Binding a charged helical face with an antibody

The target, an ABM domain-containing protein from Chloroflexota, presents a mostly helical face where arginines, acidic side chains, a proline and a tyrosine lie close together. A binder must compensate for the water it strips from these charged groups without bringing like charges together. All structures and binding outcomes here are computed, and none is measured.

Target sequence: MLHSQLIAPRRCSMFGSVFRMLVKPGAKQQVMRLMDDEMKLRTIPGFHAAYVFDTGGDELWGVAVFQNEKAYRDNASDPVQEEWYRKLRSLLQADPEWHDGSIQAWHPEDVIVKV

Starting antibody Fv: VH: QVQLQESGPGLVAPSQSLSITCTVSGFSLAYYKVNWVRQPPGKGLEWLGMIYGNDTTRYNSALKSRLSISKDNSKSQVFLKMNSLHTDDTARYYCARSEKFPPKYWGQGTTVTVSS VL: DIVLTQSPASLSASVGETVTITCRASGNIDIFLAWYQQKQGKSPQLLVYYTDELADGVPSRFSGSGSGTQYSLKINSLQPDDFGSYYCQHVGSTYTFGGGTKLEIK

Predicted starting complex, target first:
Amino acid sequence: MLHSQLIAPRRCSMFGSVFRMLVKPGAKQQVMRLMDDEMKLRTIPGFHAAYVFDTGGDELWGVAVFQNEKAYRDNASDPVQEEWYRKLRSLLQADPEWHDGSIQAWHPEDVIVKV
Amino acid sequence: QVQLQESGPGLVAPSQSLSITCTVSGFSLAYYKVNWVRQPPGKGLEWLGMIYGNDTTRYNSALKSRLSISKDNSKSQVFLKMNSLHTDDTARYYCARSEKFPPKYWGQGTTVTVSS
Amino acid sequence: DIVLTQSPASLSASVGETVTITCRASGNIDIFLAWYQQKQGKSPQLLVYYTDELADGVPSRFSGSGSGTQYSLKINSLQPDDFGSYYCQHVGSTYTFGGGTKLEIK
């Protein structure tokens, strides 16, 4: 029986969203470029990671992770983010579905830098 | 419940300054932008400006030299100041919170008359 | 620097009629146009955002349309409660309102 105290406790005050986008027909690559350019060209305070999944059809899913809820909400209300969102929104059929929440667990723990 | 309420001086003399307070409840000023809009008697709506959660401001370019918008997040108050008043600044003044982009939640407005 | 021109400036119609109000932009405003209704002595109420999306609680007899520089608000089967003033607003690089359209009962 292995000793359980060797497992580091999970420390998570990180906050983010799982989101769904329904993209206008033919606009999926433009959306991908827009999201890639945002991540490469703009420093976002407290931003940790993002993943975007092509789930087929006109659909994309994503995960965005921030150090904490304050950083997430500060970015969501930032005028620079608002201008970027206007460009994104014009390529979508509707507003994204946002599912905000605190991050409760991740693996492997060695990969994620603590906040 | 999202609520906004304007409070102003009612009557102000020309060449003086106007100060109006918008008191909000049901949301945080740190994360939502608030607009100021006015309407002269019998006339249309005119957007004056807005303040973002991070205190960035935008103004109607025609009025920018006379306007100042600020806020106090801890008091849930947004402030409009307009200098160098003229009689044609007589209007009903509204504050409104945006939802996405358009102003959606409006106060009742407060009437300001600029007269000697 | 976007100017919105609404037409007509005023309009008389009977209950049950269908009316269309137009808003013309001086430059391309994409989807970023909103419509408001304002009844006498009341605050404006958002009807439509993103050109054609109804705000919560707005009856389906209201509809918005348009693209580029030409936009319309259509009211099917006019009701007594629909009379008042209507405004378009650009909600993009500017936040300019149109001049308004007064809709009166005939």

Numbering runs sequentially along each chain. Each design is compared with the baseline, the best design so far, beginning with this Fv.

What follows from light-chain Ile31Val, Tyr50Phe and Tyr95Ser? Ile31 and Tyr50 lie against target Arg89, while Tyr50 hydrogen-bonds to target Asp95 and Tyr95 to target Arg86. The model finds this design less likely to bind. Val31 only grazes the target, Phe50 keeps its packing without the hydrogen bond, and Ser95 has no steady contact. Losing both tyrosine bonds probably contributes.

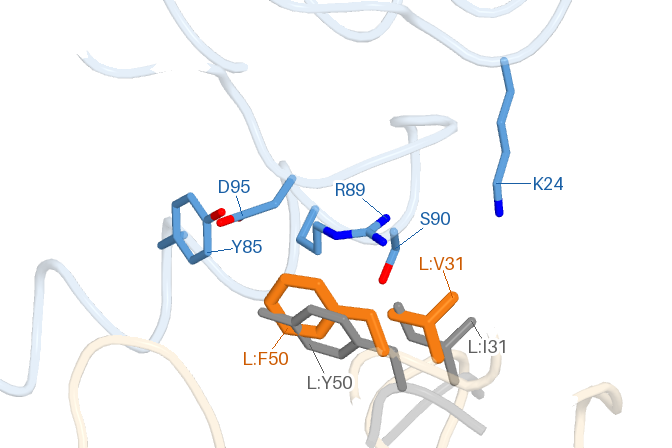
Light-chain Tyr50Phe and Ile31Val near target Arg89 and Asp95, with old side chains gray, new ones orange and target residues blue. In every panel, a dashed line is a polar contact in that particular model; the description keeps to bonds found in a majority of the models.

How does the Fv fare with heavy-chain Tyr31Arg and Phe101Tyr plus light-chain Glu53Asp? Tyr31 rests on target Arg73, Phe101 covers target Glu82, Tyr85 and Arg86, and Glu53 forms a salt bridge with target Arg89. Predicted binding becomes far less likely. No reliable pose emerges, though repulsion between Arg31 and target Arg73 is plausible.

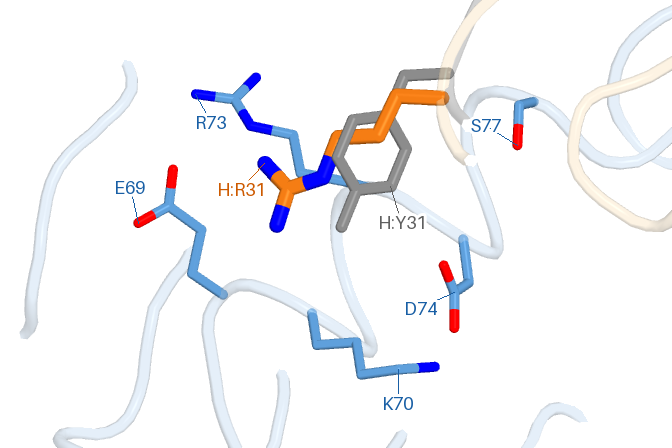
Heavy-chain Tyr31Arg near target Lys70, Arg73 and Asp74.

What about heavy-chain Lys33Ser with light-chain Gly92Ala and Tyr95Asn? Lys33 pairs with target Glu82 but also sits near the positive target Arg86, which Gly92 brushes and Tyr95 hydrogen-bonds. By the model, this design is much less likely to bind. Its placement is uncertain, but giving up the salt bridge may outweigh any relief from repulsion.

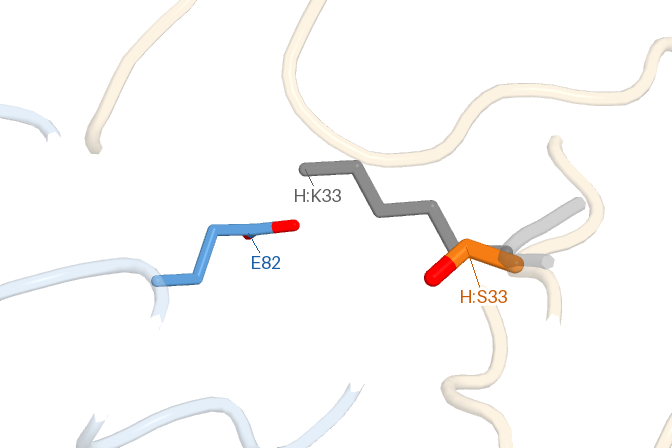
Heavy-chain Lys33Ser beside target Glu82.

What do heavy-chain Ala30Met, Tyr31Gln and Tyr52Asp do? Ala30 skims target Ser77, Tyr31 meets target Arg73, and Tyr52 packs against target Pro79 and Glu82, hydrogen-bonding to the latter. The modelled chance of binding falls steeply. The pose is unresolved, but Asp52 would put a negative charge where a tyrosine served the acidic Glu82.

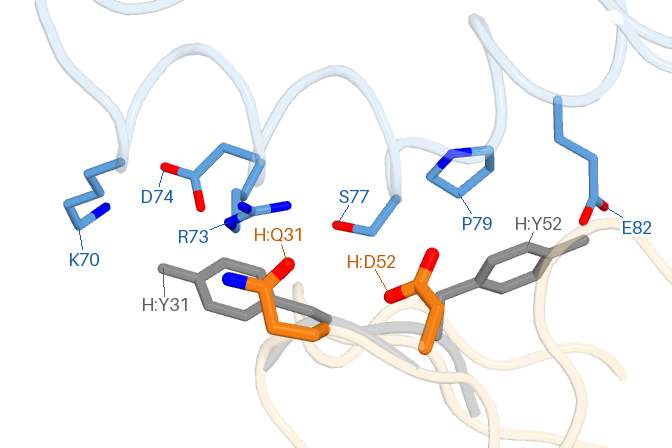
Heavy-chain Tyr31Gln and Tyr52Asp, overlaid on the baseline pose near target Arg73, Pro79 and Glu82.

Where do light-chain Glu53Asp and Ser93Lys lead? Glu53, in CDR-L2, pairs with target Arg89, and Ser93 has no steady contact. The model rates this design more likely to bind, and it becomes the baseline. Asp53 keeps the salt bridge despite nearing target Asp95, while Lys93 stays off the target. Heavy-chain Lys100 gains a hydrogen bond to target Ala76's backbone, light-chain Tyr49 gains one to target Asp95, and heavy-chain Phe101 loses its packing. The shorter acid may resettle the interface, but neither substitution is isolated.

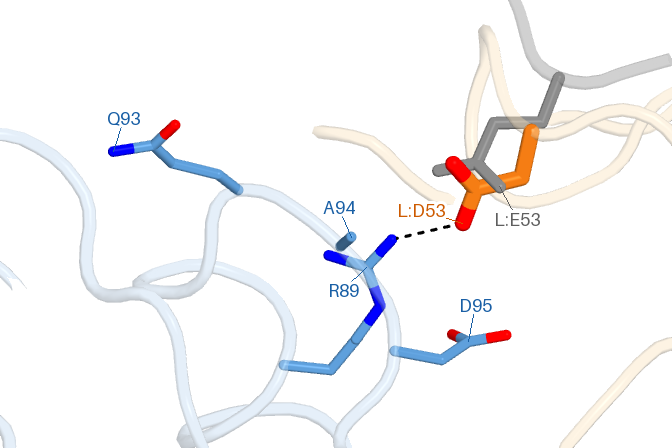
Light-chain Glu53Asp near target Arg89 and Asp95.

How do heavy-chain Tyr52Trp and Asn54Thr combine with light-chain Gly92Arg? Tyr52 and Asn54, in CDR-H2, both touch target Pro79, Tyr52 also bonds to target Glu82, and Gly92 grazes target Arg86. Binding is computed to be far less likely. No dependable pose results. Tryptophan lacks the tyrosine hydroxyl, and Arg92 could repel target Arg86.

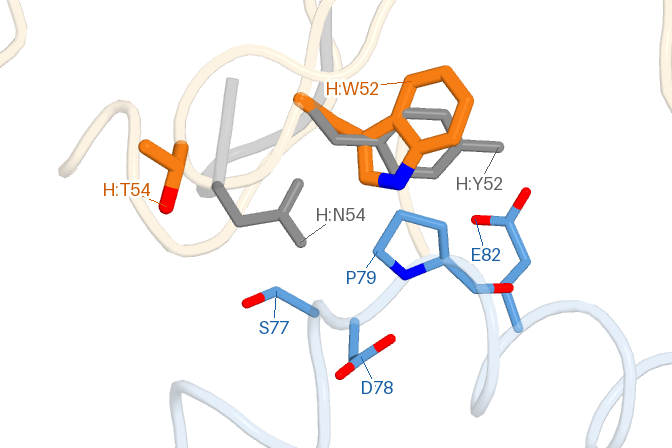
Heavy-chain Tyr52Trp and Asn54Thr, overlaid on the baseline pose near target Pro79 and Glu82.

What happens with heavy-chain Lys33Phe and light-chain Tyr50Phe? Lys33 holds the salt bridge to target Glu82, and Tyr50 leans on target Arg89. The model judges this design much less likely to bind and cannot place it reliably. Both substitutions remove a polar group, and leaving Glu82 without its countercharge may be especially costly.

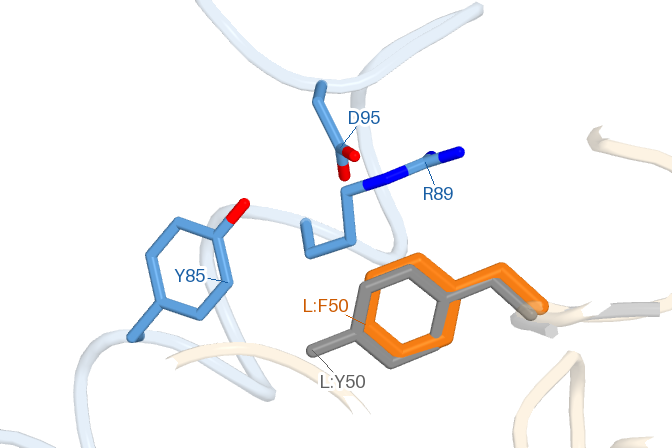
Light-chain Tyr50Phe near target Tyr85, Arg89 and Asp95.

What comes of heavy-chain Glu99Gln and light-chain Tyr50Arg? Glu99 only brushes target Glu82, while Tyr50 packs against target Arg89. The predicted likelihood of binding drops sharply. With no trustworthy pose, one can only suspect that an arginine is a poor replacement for a ring lying against another arginine.

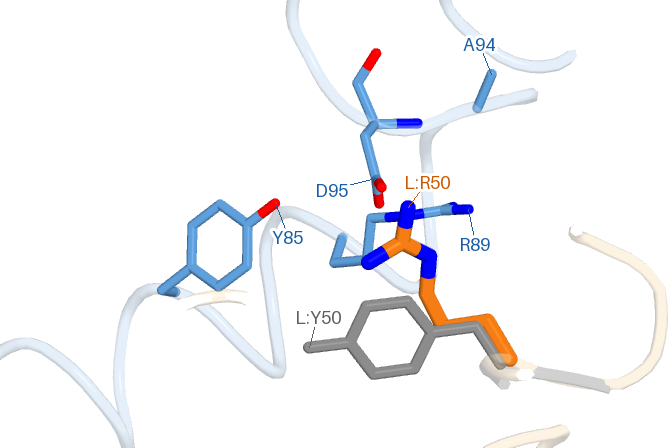
Light-chain Tyr50Arg, overlaid on the baseline pose near target Arg89 and Asp95.

How does heavy-chain Lys100Tyr fare alongside light-chain Tyr49His and Val91Ser? Lys100 touches target Tyr85 and bonds to target Ala76's backbone. Tyr49, a framework residue, bonds to target Asp95, and Val91's backbone bonds to target Arg86. This design is more likely to bind, by the model, and becomes the baseline. Tyr100 keeps only the Tyr85 contact, His49 hardly reaches Asp95, and Ser91 retains the backbone bond. Heavy-chain Phe101 regains its packing, and light-chain Asp53 no longer crowds target Asp95, which together may explain the gain.

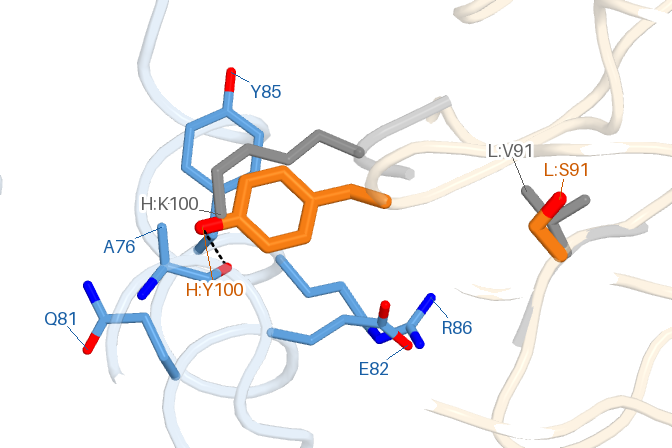
Heavy-chain Lys100Tyr and light-chain Val91Ser near target Ala76, Tyr85 and Arg86.

What is the effect of heavy-chain Lys33Phe, Tyr52Thr and Tyr100Arg? Lys33 and Tyr52 both engage target Glu82, Tyr52 also covers target Pro79, and Tyr100 rests on target Tyr85. The model makes binding far less likely. It finds no convincing pose, perhaps because Glu82 loses both polar partners at once.

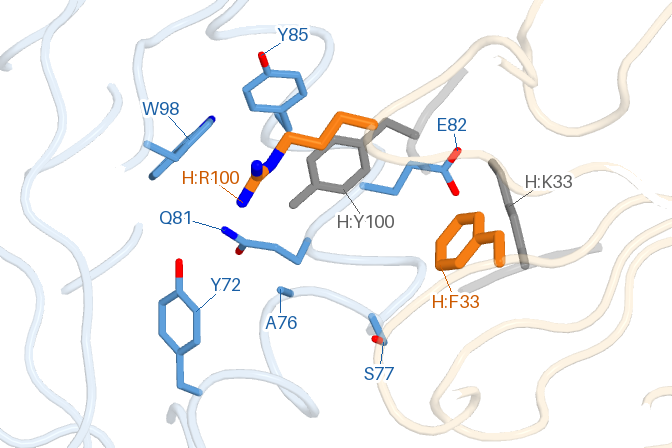
Heavy-chain Tyr100Arg and Lys33Phe near target Glu82 and Tyr85.

What if the substitutions are heavy-chain Lys33Val and Asn54Ser? Lys33 pairs with target Glu82, and Asn54 sits against target Pro79. The design is predicted to be much less likely to bind. Val33 merely grazes Glu82, and Ser54 skims target Ser77 and Pro79. The shorter side chains seem to forfeit both charge pairing and close fit.

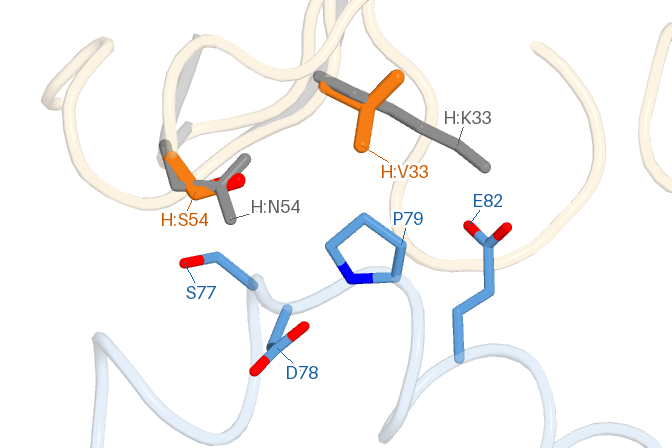
Heavy-chain Asn54Ser and Lys33Val near target Pro79 and Glu82.

What do heavy-chain Tyr31Ala and Phe101Gly bring? Tyr31, in CDR-H1, lies on target Arg73, and Phe101, in CDR-H3, spans target Glu82, Tyr85 and Arg86. By the model, binding is less likely. Ala31 makes only glancing contact and Gly101 none that lasts, while light-chain Tyr50 loses a hydrogen bond to target Asp95. A new backbone bond from heavy-chain Ala30 to target Ser77 apparently cannot make up for the missing rings.

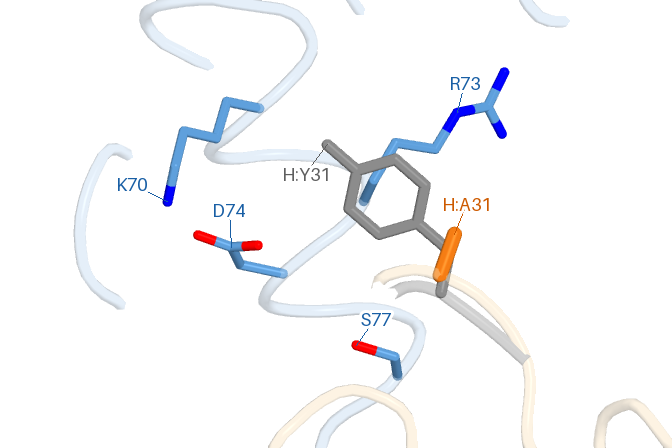
Heavy-chain Tyr31Ala near target Arg73 and Ser77.

How about heavy-chain Phe101Ile with light-chain Ile31Thr and Ser91Met? Phe101 covers target Glu82, Tyr85 and Arg86, Ile31 touches target Arg89, and Ser91's backbone bonds to Arg86. The computed prospect of binding is far lower, with no settled pose. The design containing Gly101 kept a pose, so losing the ring alone seems an insufficient explanation. Ill-fitting bulk near Arg86 may contribute.

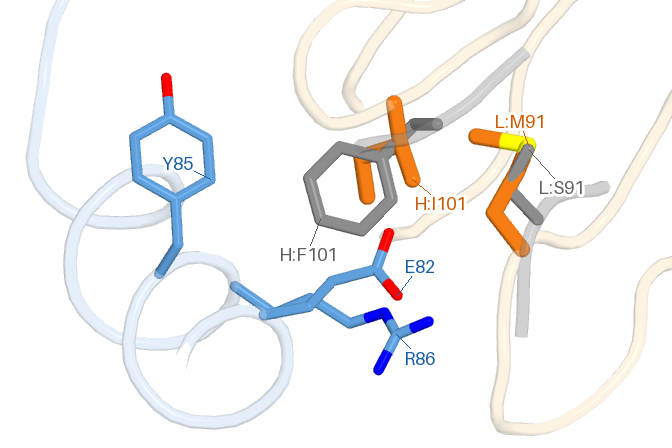
Heavy-chain Phe101Ile and light-chain Ser91Met near target Glu82, Tyr85 and Arg86.

What results from heavy-chain Tyr31Lys and Glu99Asn plus light-chain Tyr50Lys? Tyr31 meets target Arg73, Glu99 has no steady contact, and Tyr50 packs against target Arg89 and Asp95, hydrogen-bonding to the latter. The model considers this design far less likely to bind. Its pose is unclear, but each new lysine would replace a ring beside a target arginine, inviting repulsion.

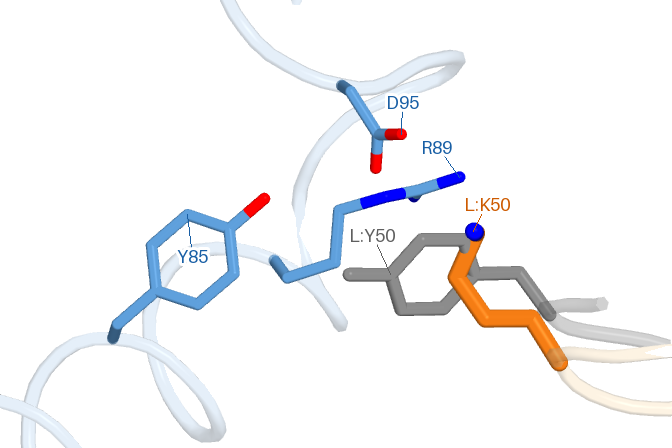
Light-chain Tyr50Lys near target Arg89 and Asp95.

Where do heavy-chain Tyr100Lys and Pro102Ser with light-chain Asp52Ser take the Fv? Tyr100 rests on target Tyr85, and neither Pro102 nor Asp52 steadily touches the target. Binding becomes more likely in the model, making this the baseline. The restored Lys100 also packs on Tyr85, both serines stay clear, and light-chain Asp30 loses a hydrogen bond to target Ser90. The contacts do not explain the gain, which might reflect loop shape or overall charge.

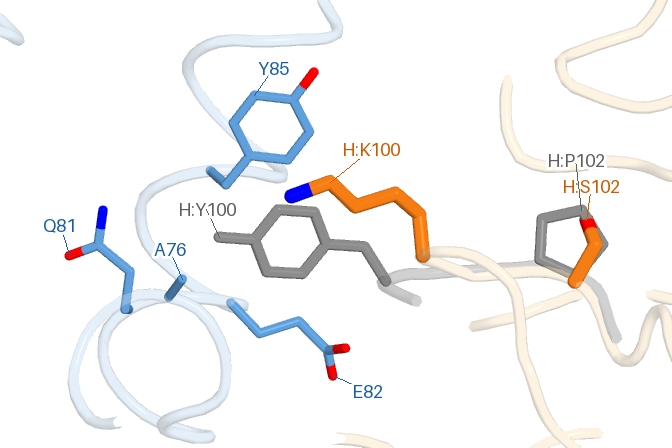
Heavy-chain Tyr100Lys and Pro102Ser near target Glu82 and Tyr85.

How do heavy-chain Tyr52Val and Phe101Leu fare with light-chain Gly92Asn? Tyr52 engages target Pro79 and Glu82, Phe101 spans target Glu82, Tyr85 and Arg86, and Gly92's backbone now bonds to Arg86. The design is much less likely to bind, according to the model. No firm pose appears. Valine cannot supply Tyr52's hydrogen bond, and a side chain at 92 may disturb the loop.

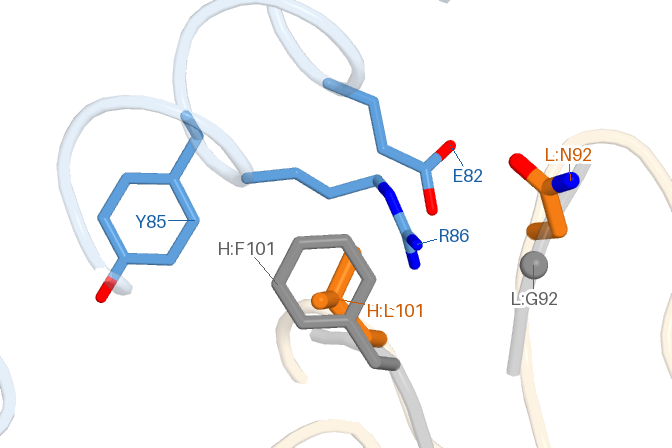
Heavy-chain Phe101Leu and light-chain Gly92Asn near target Glu82, Tyr85 and Arg86.

What follows from heavy-chain Tyr31Phe and Asn54Gly with light-chain Ile31Tyr? The original residues touch target Arg73, Pro79 and Arg89, respectively. Predicted binding is far less likely. Phe31 still packs on Arg73, but Gly54 loses contact and light-chain Tyr31 only brushes target Lys24. Light-chain Tyr50 also leaves target Asp95, which light-chain Asp53 now approaches. Lost packing and like-charge crowding probably both matter.

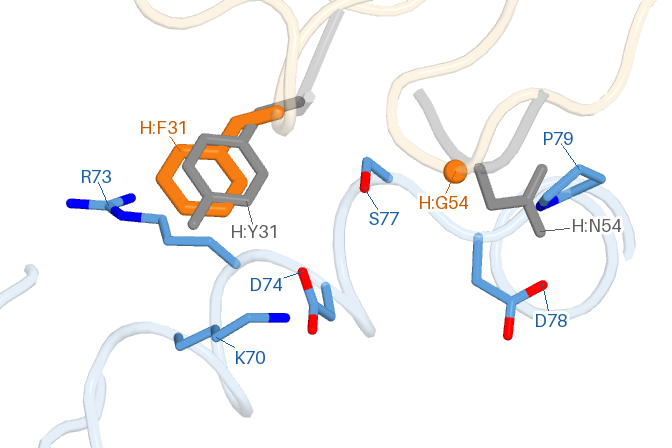
Heavy-chain Tyr31Phe and Asn54Gly near target Arg73 and Pro79.

The best design carries heavy-chain Pro102Ser and light-chain Tyr49His, Asp52Ser, Glu53Asp, Val91Ser and Ser93Lys. By the model, it is far more likely to bind than the starting Fv, and its interface is confidently predicted.

Final sequence: VH: QVQLQESGPGLVAPSQSLSITCTVSGFSLAYYKVNWVRQPPGKGLEWLGMIYGNDTTRYNSALKSRLSISKDNSKSQVFLKMNSLHTDDTARYYCARSEKFSPKYWGQGTTVTVSS VL: DIVLTQSPASLSASVGETVTITCRASGNIDIFLAWYQQKQGKSPQLLVHYTSDLADGVPSRFSGSGSGTQYSLKINSLQPDDFGSYYCQHSGKTYTFGGGTKLEIK

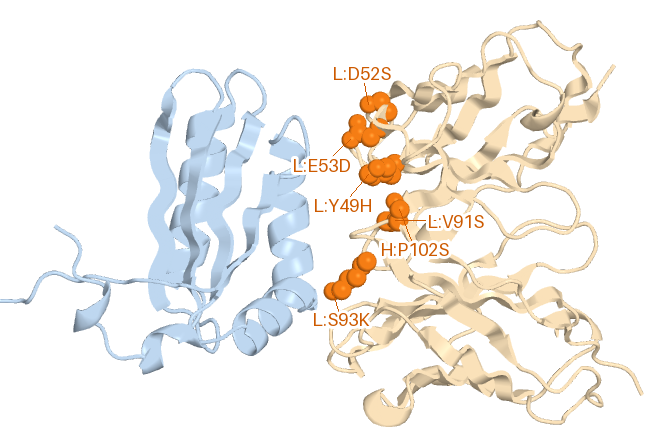
The whole final complex, with the target pale blue, the binder pale orange and side chains that differ from the start shown as orange spheres.

The predictions favor surrounding target Glu82 with a positive charge from heavy-chain Lys33 and a hydrogen-bonding ring from heavy-chain Tyr52. Heavy-chain Asn54 and Thr56 fit against target Pro79, and either lysine or tyrosine at heavy-chain 100 can cover target Tyr85.

The target's arginines appear to suit aromatic neighbors: heavy-chain Tyr31 at Arg73, heavy-chain Phe101 and light-chain Phe32 at Arg86, and light-chain Tyr50 at Arg89, with its hydroxyl serving target Asp95. Arg89 also takes nonpolar packing from light-chain Ile31 and an acid at light-chain 53, while Arg86 bonds to the backbone of small residues at light-chain 91 and 92.

Because substitutions come in groups, individual roles remain inferences. Still, the predictions argue against removing Glu82's partners, trimming the packing side chains, enlarging light-chain Gly92 or placing positive charges against the arginines. They favor preserving these central contacts and making modest changes around them.